The target was the acetoin utilization protein AcuB from Oceanospirillaceae. Its binding site comprised two helical stretches and a short loop, with aromatic and aliphatic side chains set among charged ones.

Target sequence: MIVDSLMTTKVVTVHLDDKLTKLQEIFINTRFHHVLVAENGRLRGVITDRDFFKAVSPYIGTPAETTHDTATINKKAHQIMSRNPVTIKAGSNIREAVSLIYQHGVTCLPILNDEDKIAGILTWRDVFRGLEARYNKPAAPEQRD

Starting minibinder, 63 residues: MSPNMTDKEVLAYIKRELGDTPSEEFKLMYLFLRKNGEQKWADRFWSHMYKIAELLRALEANQ

Predicted starting complex, target first:
Amino acid sequence: MIVDSLMTTKVVTVHLDDKLTKLQEIFINTRFHHVLVAENGRLRGVITDRDFFKAVSPYIGTPAETTHDTATINKKAHQIMSRNPVTIKAGSNIREAVSLIYQHGVTCLPILNDEDKIAGILTWRDVFRGLEARYNKPAAPEQRD
Amino acid sequence: MSPNMTDKEVLAYIKRELGDTPSEEFKLMYLFLRKNGEQKWADRFWSHMYKIAELLRALEANQ
Repeated sequence: MIVDSLMTTKVVTVHLDDKLTKLQEIFINTRFHHVLVAENGRLRGVITDRDFFKAVSPYIGTPAETTHDTATINKKAHQIMSRNPVTIKAGSNIREAVSLIYQHGVTCLPILNDEDKIAGILTWRDVFRGLEARYNKPAAPEQRD
Repeated sequence: MSPNMTDKEVLAYIKRELGDTPSEEFKLMYLFLRKNGEQKWADRFWSHMYKIAELLRALEANQ
């Protein structure tokens, strides 16, 4: 089983200079837990929803809001991203992906093609579903006979 | 299983309870899920493997 068979190709990306207001819109309007920071199709970083919520003041939109609080949402994506994300090559075996997730404690792996461009993203939930489906398929049990 | 178990202790527990049924990918993913606080997902993996291991033991007992 290769990572390409499990990955999501509809990857959510933002540019280095996009403000966190754009990330807020993405995380509020979707169930995605990760956004890739890209430049010309090349990966520059990763922002998780946890990274975003740590960076943004909880007081935005409340009566206690100050200019200090609103400044947190005006930061740019490159200011909060993880710059050297753990990645995997397209065509790689799922065993390598699981090893990277476990060893680095990462929740996702951006997938890069031979031109070092973003081909997709593989989340631990994608891996889980792929492994679970393999153990739920009775059509393969004859391999044990 | 105790939430304070080390990875080695968890692997030994997996071996004791599930034998050789789990693949390497399963064991590593199970360890990740426990450490990442995703115990409900880890329990779901365990349930699948436990059912398979139980079935295999029943088949071997009929030999």

All structures and binding effects described here were inferred by computation rather than observed.

In the starting design, the binder's first helix contributed Asp7, which met target Tyr102. Its second helix reached across all three parts of the site, and its third lay along target Trp124, Phe128, Leu131, Glu132 and Tyr135. This design served as the current lead until a variant outranked it.

Given Leu56Ala, the first variant was expected to far surpass the starting design in binding. Neither side chain at this third-helix position touched the target steadily. Elsewhere, however, binder Met29 gained packing against target Phe128, binder Trp41 against target Arg125, and binder His48 against target Tyr135. The smaller residue may have let the helices settle more closely onto the site. The variant became the current lead.

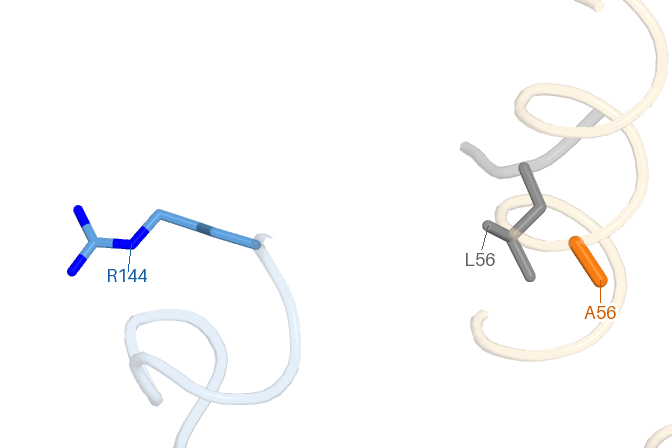
Leu56Ala and target Arg144, with the old side chain in gray, the new one in orange and the target residue in blue. These views use one predicted model apiece and draw its polar contacts as dashes; the description keeps to bonds found in a majority of the models.

By the model's reckoning, Asp7Thr made a far weaker binder than the current lead. The binder's aspartate had both packed against target Tyr102 and hydrogen-bonded to it, whereas the threonine variant could not be placed reliably. A neutral, branched side chain was probably a poor replacement for a carboxylate, which readily accepts a hydrogen bond from tyrosine.

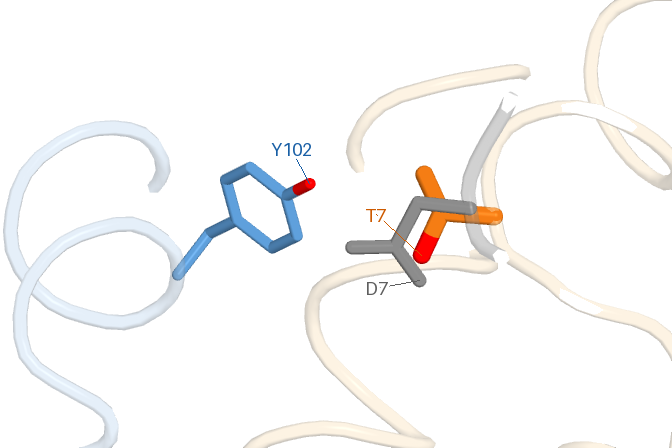
Asp7Thr, overlaid on the earlier design's pose, with target Tyr102.

For Met29Leu/Arg57Lys, predicted affinity was lower than the current lead's. In the binder's second helix, Met29 had touched target Trp124, Phe128 and Leu131; leucine touched Val127 and Phe128. Binder Trp41 also lost target Arg125. Position 57, in the third helix, made no steady contact with either side chain, so the branched leucine was the likelier cause, although the trial did not separate the substitutions.

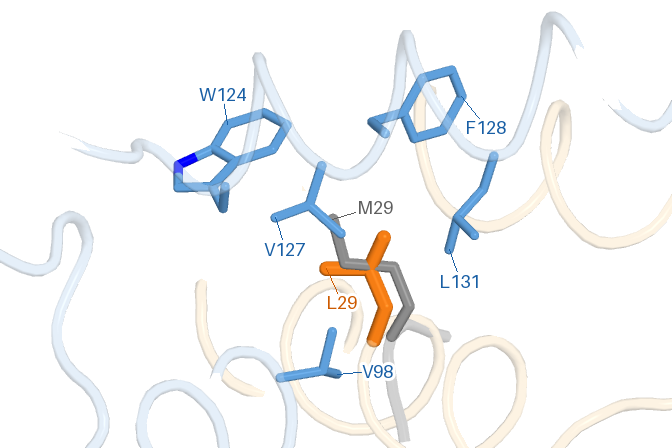
Met29Leu with target Val98, Trp124, Val127, Phe128 and Leu131.

Arg44Lys behaved in the model as a severely compromised binder. Lysine preserved this third-helix position's packing against target Phe128 but lost the salt bridge to target Glu132. Binder Met29 exchanged target Phe128 and Leu131 for Val98, and binder Leu33 lost Phe128. Positive charge alone seemed insufficient without arginine's longer reach and broad guanidinium group.

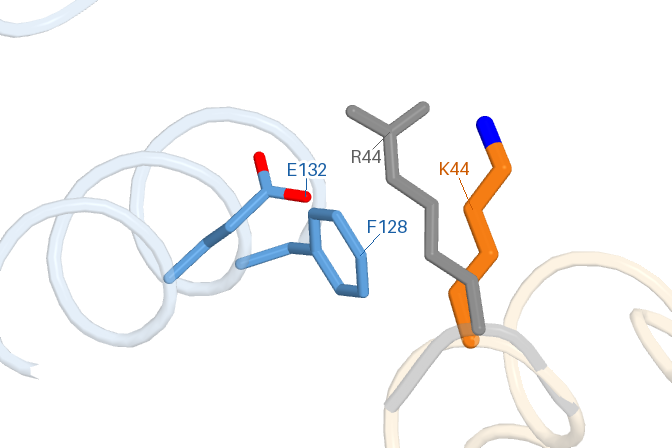
Arg44Lys with target Phe128 and Glu132.

With Asp7Asn/Phe26Leu, binding was expected to fall far short of the current lead's, and no dependable complex emerged. Asparagine removed the charge facing target Tyr102, while leucine replaced a second-helix ring that had rested on target Leu131, Arg134 and Tyr135. Either substitution, or both, could have been responsible.

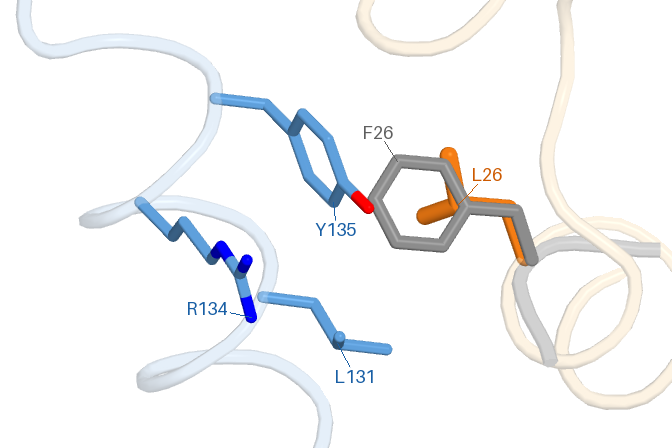
Phe26Leu with target Leu131, Arg134 and Tyr135.

The model rated Asp7Ser a far weaker binder than the current lead and left its position on the target uncertain. Serine, unlike threonine, is unbranched, so branching alone could not explain the results at binder position 7. All three replacements lacked the carboxylate, suggesting that target Tyr102 favored a charged hydrogen-bond acceptor.

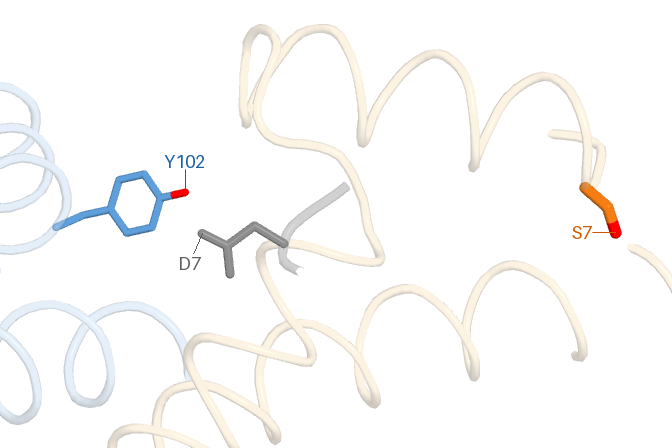
Asp7Ser, overlaid on the earlier design's pose, with target Tyr102.

For Glu25Leu, computed affinity was far below the current lead's. This second-helix glutamate had lain against target Arg95 and Val98 while forming a salt bridge with target Arg134. Leucine offered a nonpolar surface but no counter-charge, which may explain why the variant found no convincing binding mode.

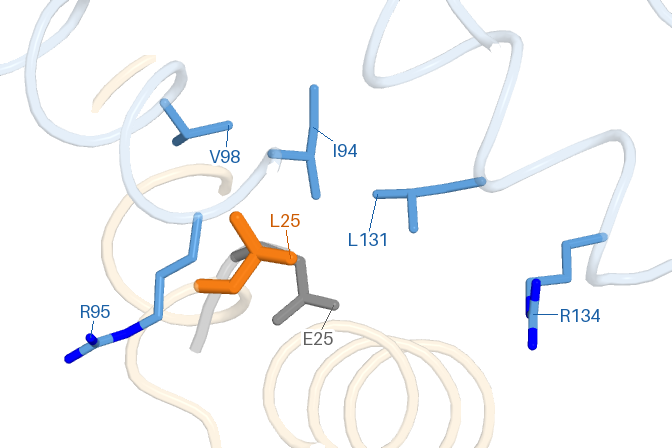
Glu25Leu with target Ile94, Arg95, Val98, Leu131 and Arg134.

Leu55Ala/Leu59Ala behaved in the model as an improved binder. Both positions lay toward the end of the binder's third helix, and neither engaged the target steadily before or after, so the contacts did not explain the gain. The pair was carried forward with Leu56Ala in the current lead.

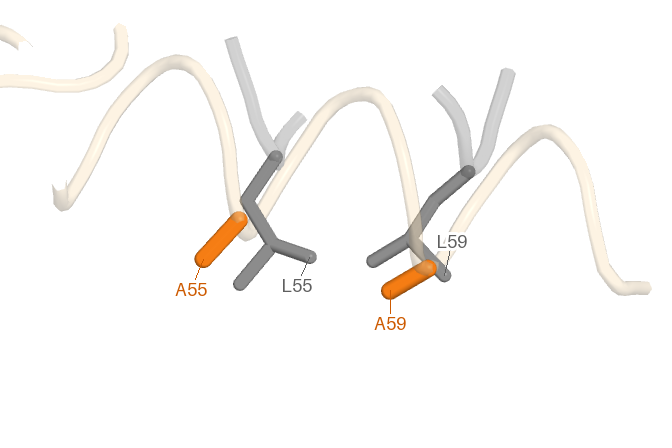
Leu55Ala/Leu59Ala, with no target residue close enough to be drawn.

Given Phe26Arg, the variant was expected to bind better than the current lead. The binder's phenylalanine had leaned on target Leu131 and Tyr135; arginine instead hydrogen-bonded to the Leu131 backbone. Binder Met29 traded target Trp124 for Val127, and binder Glu38 lost a salt bridge to target Arg50. A long donor able to reach a backbone carbonyl apparently outweighed these losses, and the substitution joined the current lead.

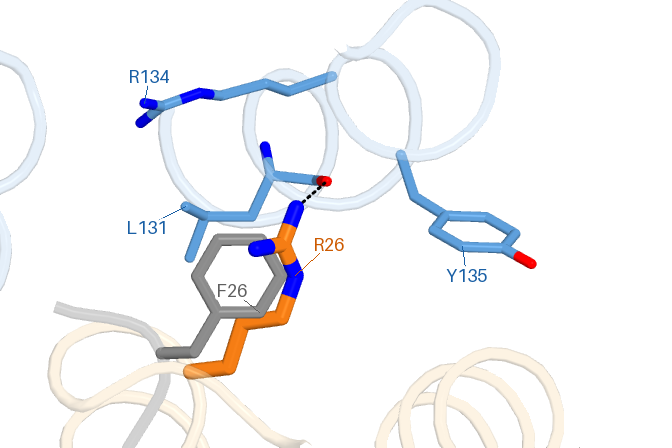
Phe26Arg with target Leu131, Arg134 and Tyr135.

By the model's estimate, Glu38His bound far more weakly than the current lead. Glu38, in the loop between the binder's second and third helices, had packed against target Trp124. The histidine variant gave no trustworthy arrangement, leaving it unclear whether ring shape, lost charge or an altered loop was responsible.

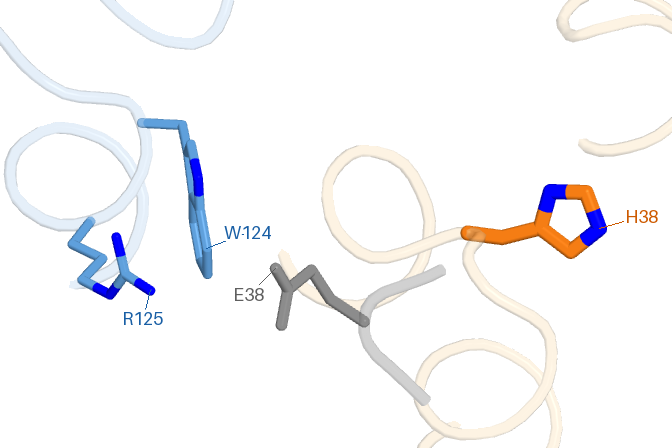
Glu38His, overlaid on the earlier design's pose, with target Trp124 and Arg125.

Trp41Val had lower predicted affinity than the current lead. From the binder's third helix, tryptophan had spanned target Trp124, Arg125 and Phe128. Valine no longer reached Arg125, and binder Glu38 lost Trp124. Binder Met29 regained Trp124 and the backbone of binder Lys51 hydrogen-bonded to target Tyr135, but these additions apparently did not compensate for removing a broad aromatic face.

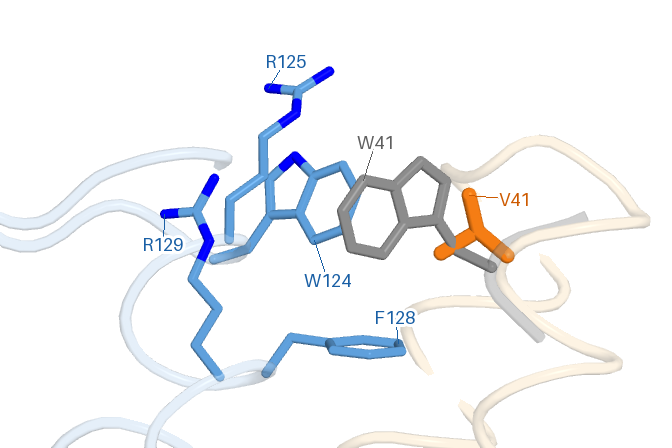
Trp41Val with target Trp124, Arg125, Phe128 and Arg129.

Trp41Tyr was modelled as a binder roughly equivalent to the current lead. Like valine, tyrosine touched target Trp124 and Phe128 but not Arg125. The comparison suggested that a large aromatic surface mattered more than the Arg125 contact itself. The current lead kept tryptophan.

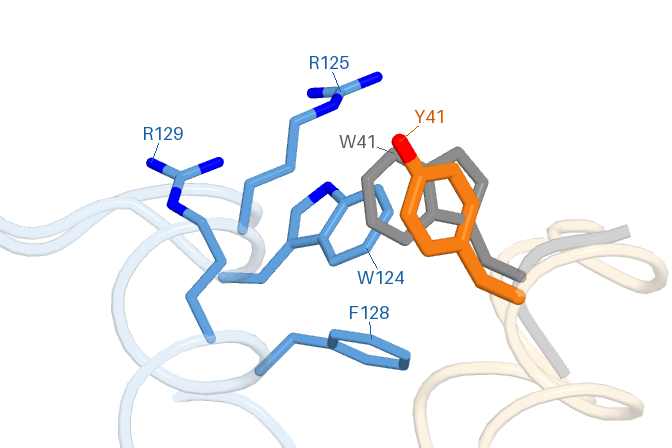
Trp41Tyr with target Trp124, Arg125, Phe128 and Arg129.

With Met29Trp, the variant was expected to fall far short of the current lead in binding. The binder's methionine had fitted against target Val127, Phe128 and Leu131, whereas tryptophan yielded no reliable placement. A bulky, rigid ring probably could not adapt as the flexible chain had, a reading consistent with the earlier leucine variant.

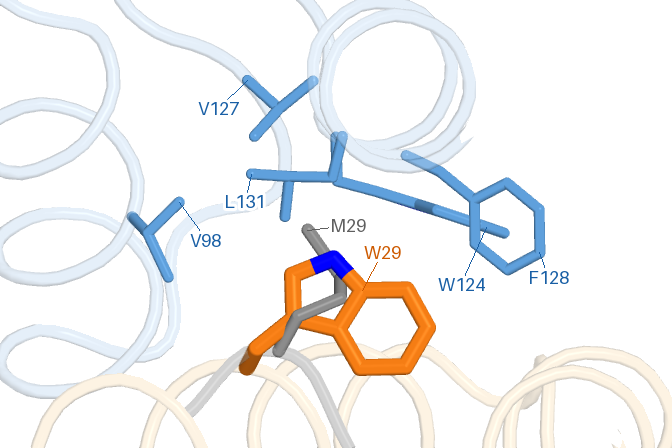
Met29Trp, overlaid on the earlier design's pose, with target Val98, Trp124, Val127, Phe128 and Leu131.

The model judged Asn36Ser about as good a binder as the current lead. At the end of the binder's second helix, asparagine had only grazed target Thr107 and Trp124, and serine made no lasting contact. Those marginal interactions seemed to contribute little, and the substitution was not retained.

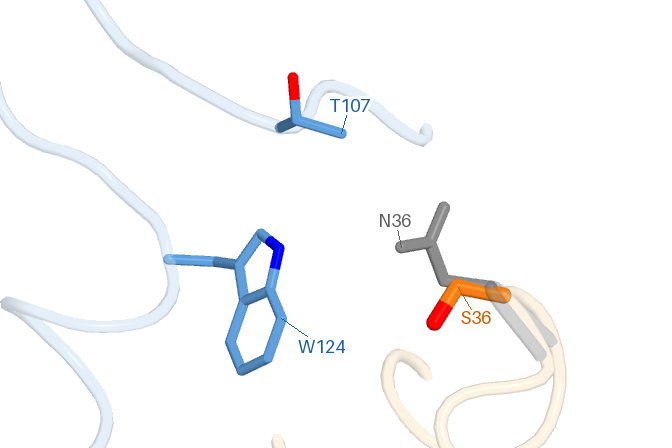
Asn36Ser with target Thr107 and Trp124.

For Leu31Tyr/Ile52Val, predicted affinity was far lower than the current lead's, and the complex was poorly defined. Binder Leu31, in the second helix, had touched target Tyr102, and binder Ile52, in the third, target Tyr135. Tyrosine may have crowded the first contact or valine loosened the second; the trial could not distinguish them.

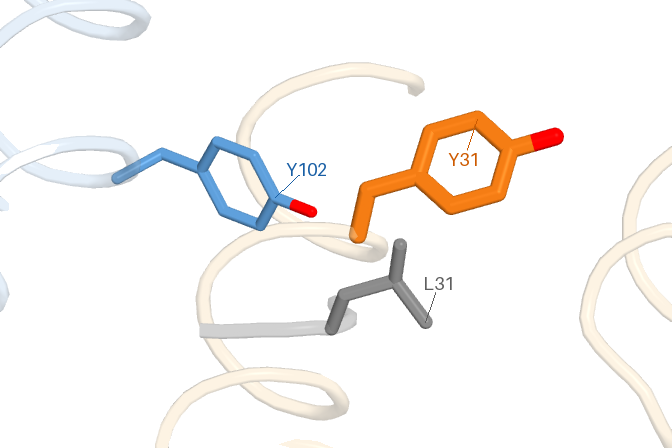
Leu31Tyr with target Tyr102.

Phe32Tyr/Lys35Met behaved in the model as a greatly impaired binder, with no credible fit to the site. In the binder's second helix, Phe32 had nestled among target Ile101, Tyr102, Gly105, Val106, Thr107 and Trp124, while Lys35 had merely brushed Tyr102. An added hydroxyl in such close surroundings was a plausible cause, but neither substitution was tested alone.

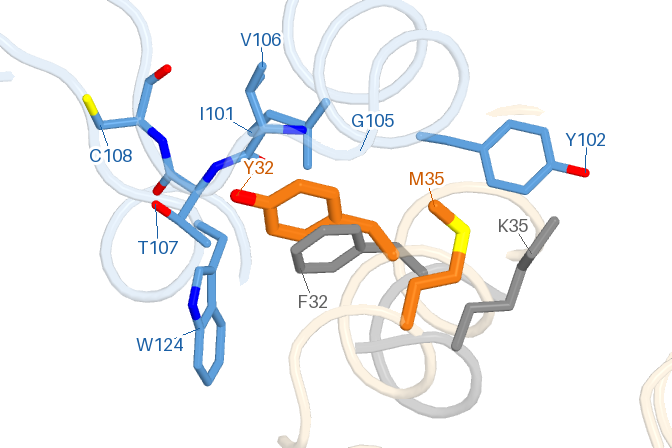
Phe32Tyr/Lys35Met, overlaid on the earlier design's pose, with target residues including Ile101, Tyr102, Val106, Thr107 and Trp124.

The best design overall was Phe26Arg/Leu55Ala/Leu56Ala/Leu59Ala. It had a confidently modelled interface and was predicted to bind far better than the starting design.

Final sequence: MSPNMTDKEVLAYIKRELGDTPSEERKLMYLFLRKNGEQKWADRFWSHMYKIAEAARAAEANQ

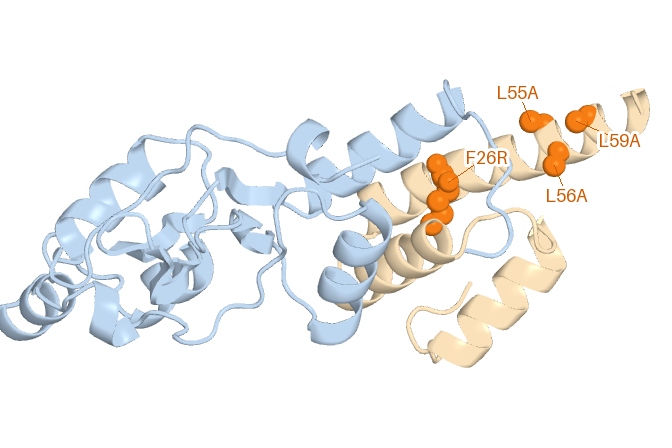
The final complex, with the target in pale blue, the binder in pale orange and side chains that differ from the start as orange spheres.

The predictions favored a hydrophobic center supported by specific polar partners. In the center, binder Phe32 sat against the target loop, binder Leu28 and Leu31 covered target Tyr102, and binder Leu33 and Phe45 met target Phe128, although none of these was varied alone. Binder position 29 favored flexible methionine, and position 41 a large aromatic, either tryptophan or tyrosine. The preferred polar residues on the binder were Asp7 for target Tyr102, Glu25 for target Arg134, Arg44 for target Glu132, Arg26 for the target Leu131 backbone, and Glu38 beside target Trp124.

Away from the interface, the predictions preferred alanine to leucine at binder position 56 and at 55 and 59 taken together. They disfavored removing the interface carboxylates, exchanging Arg44 for lysine, crowding position 29 and reducing position 41 to a small aliphatic side chain.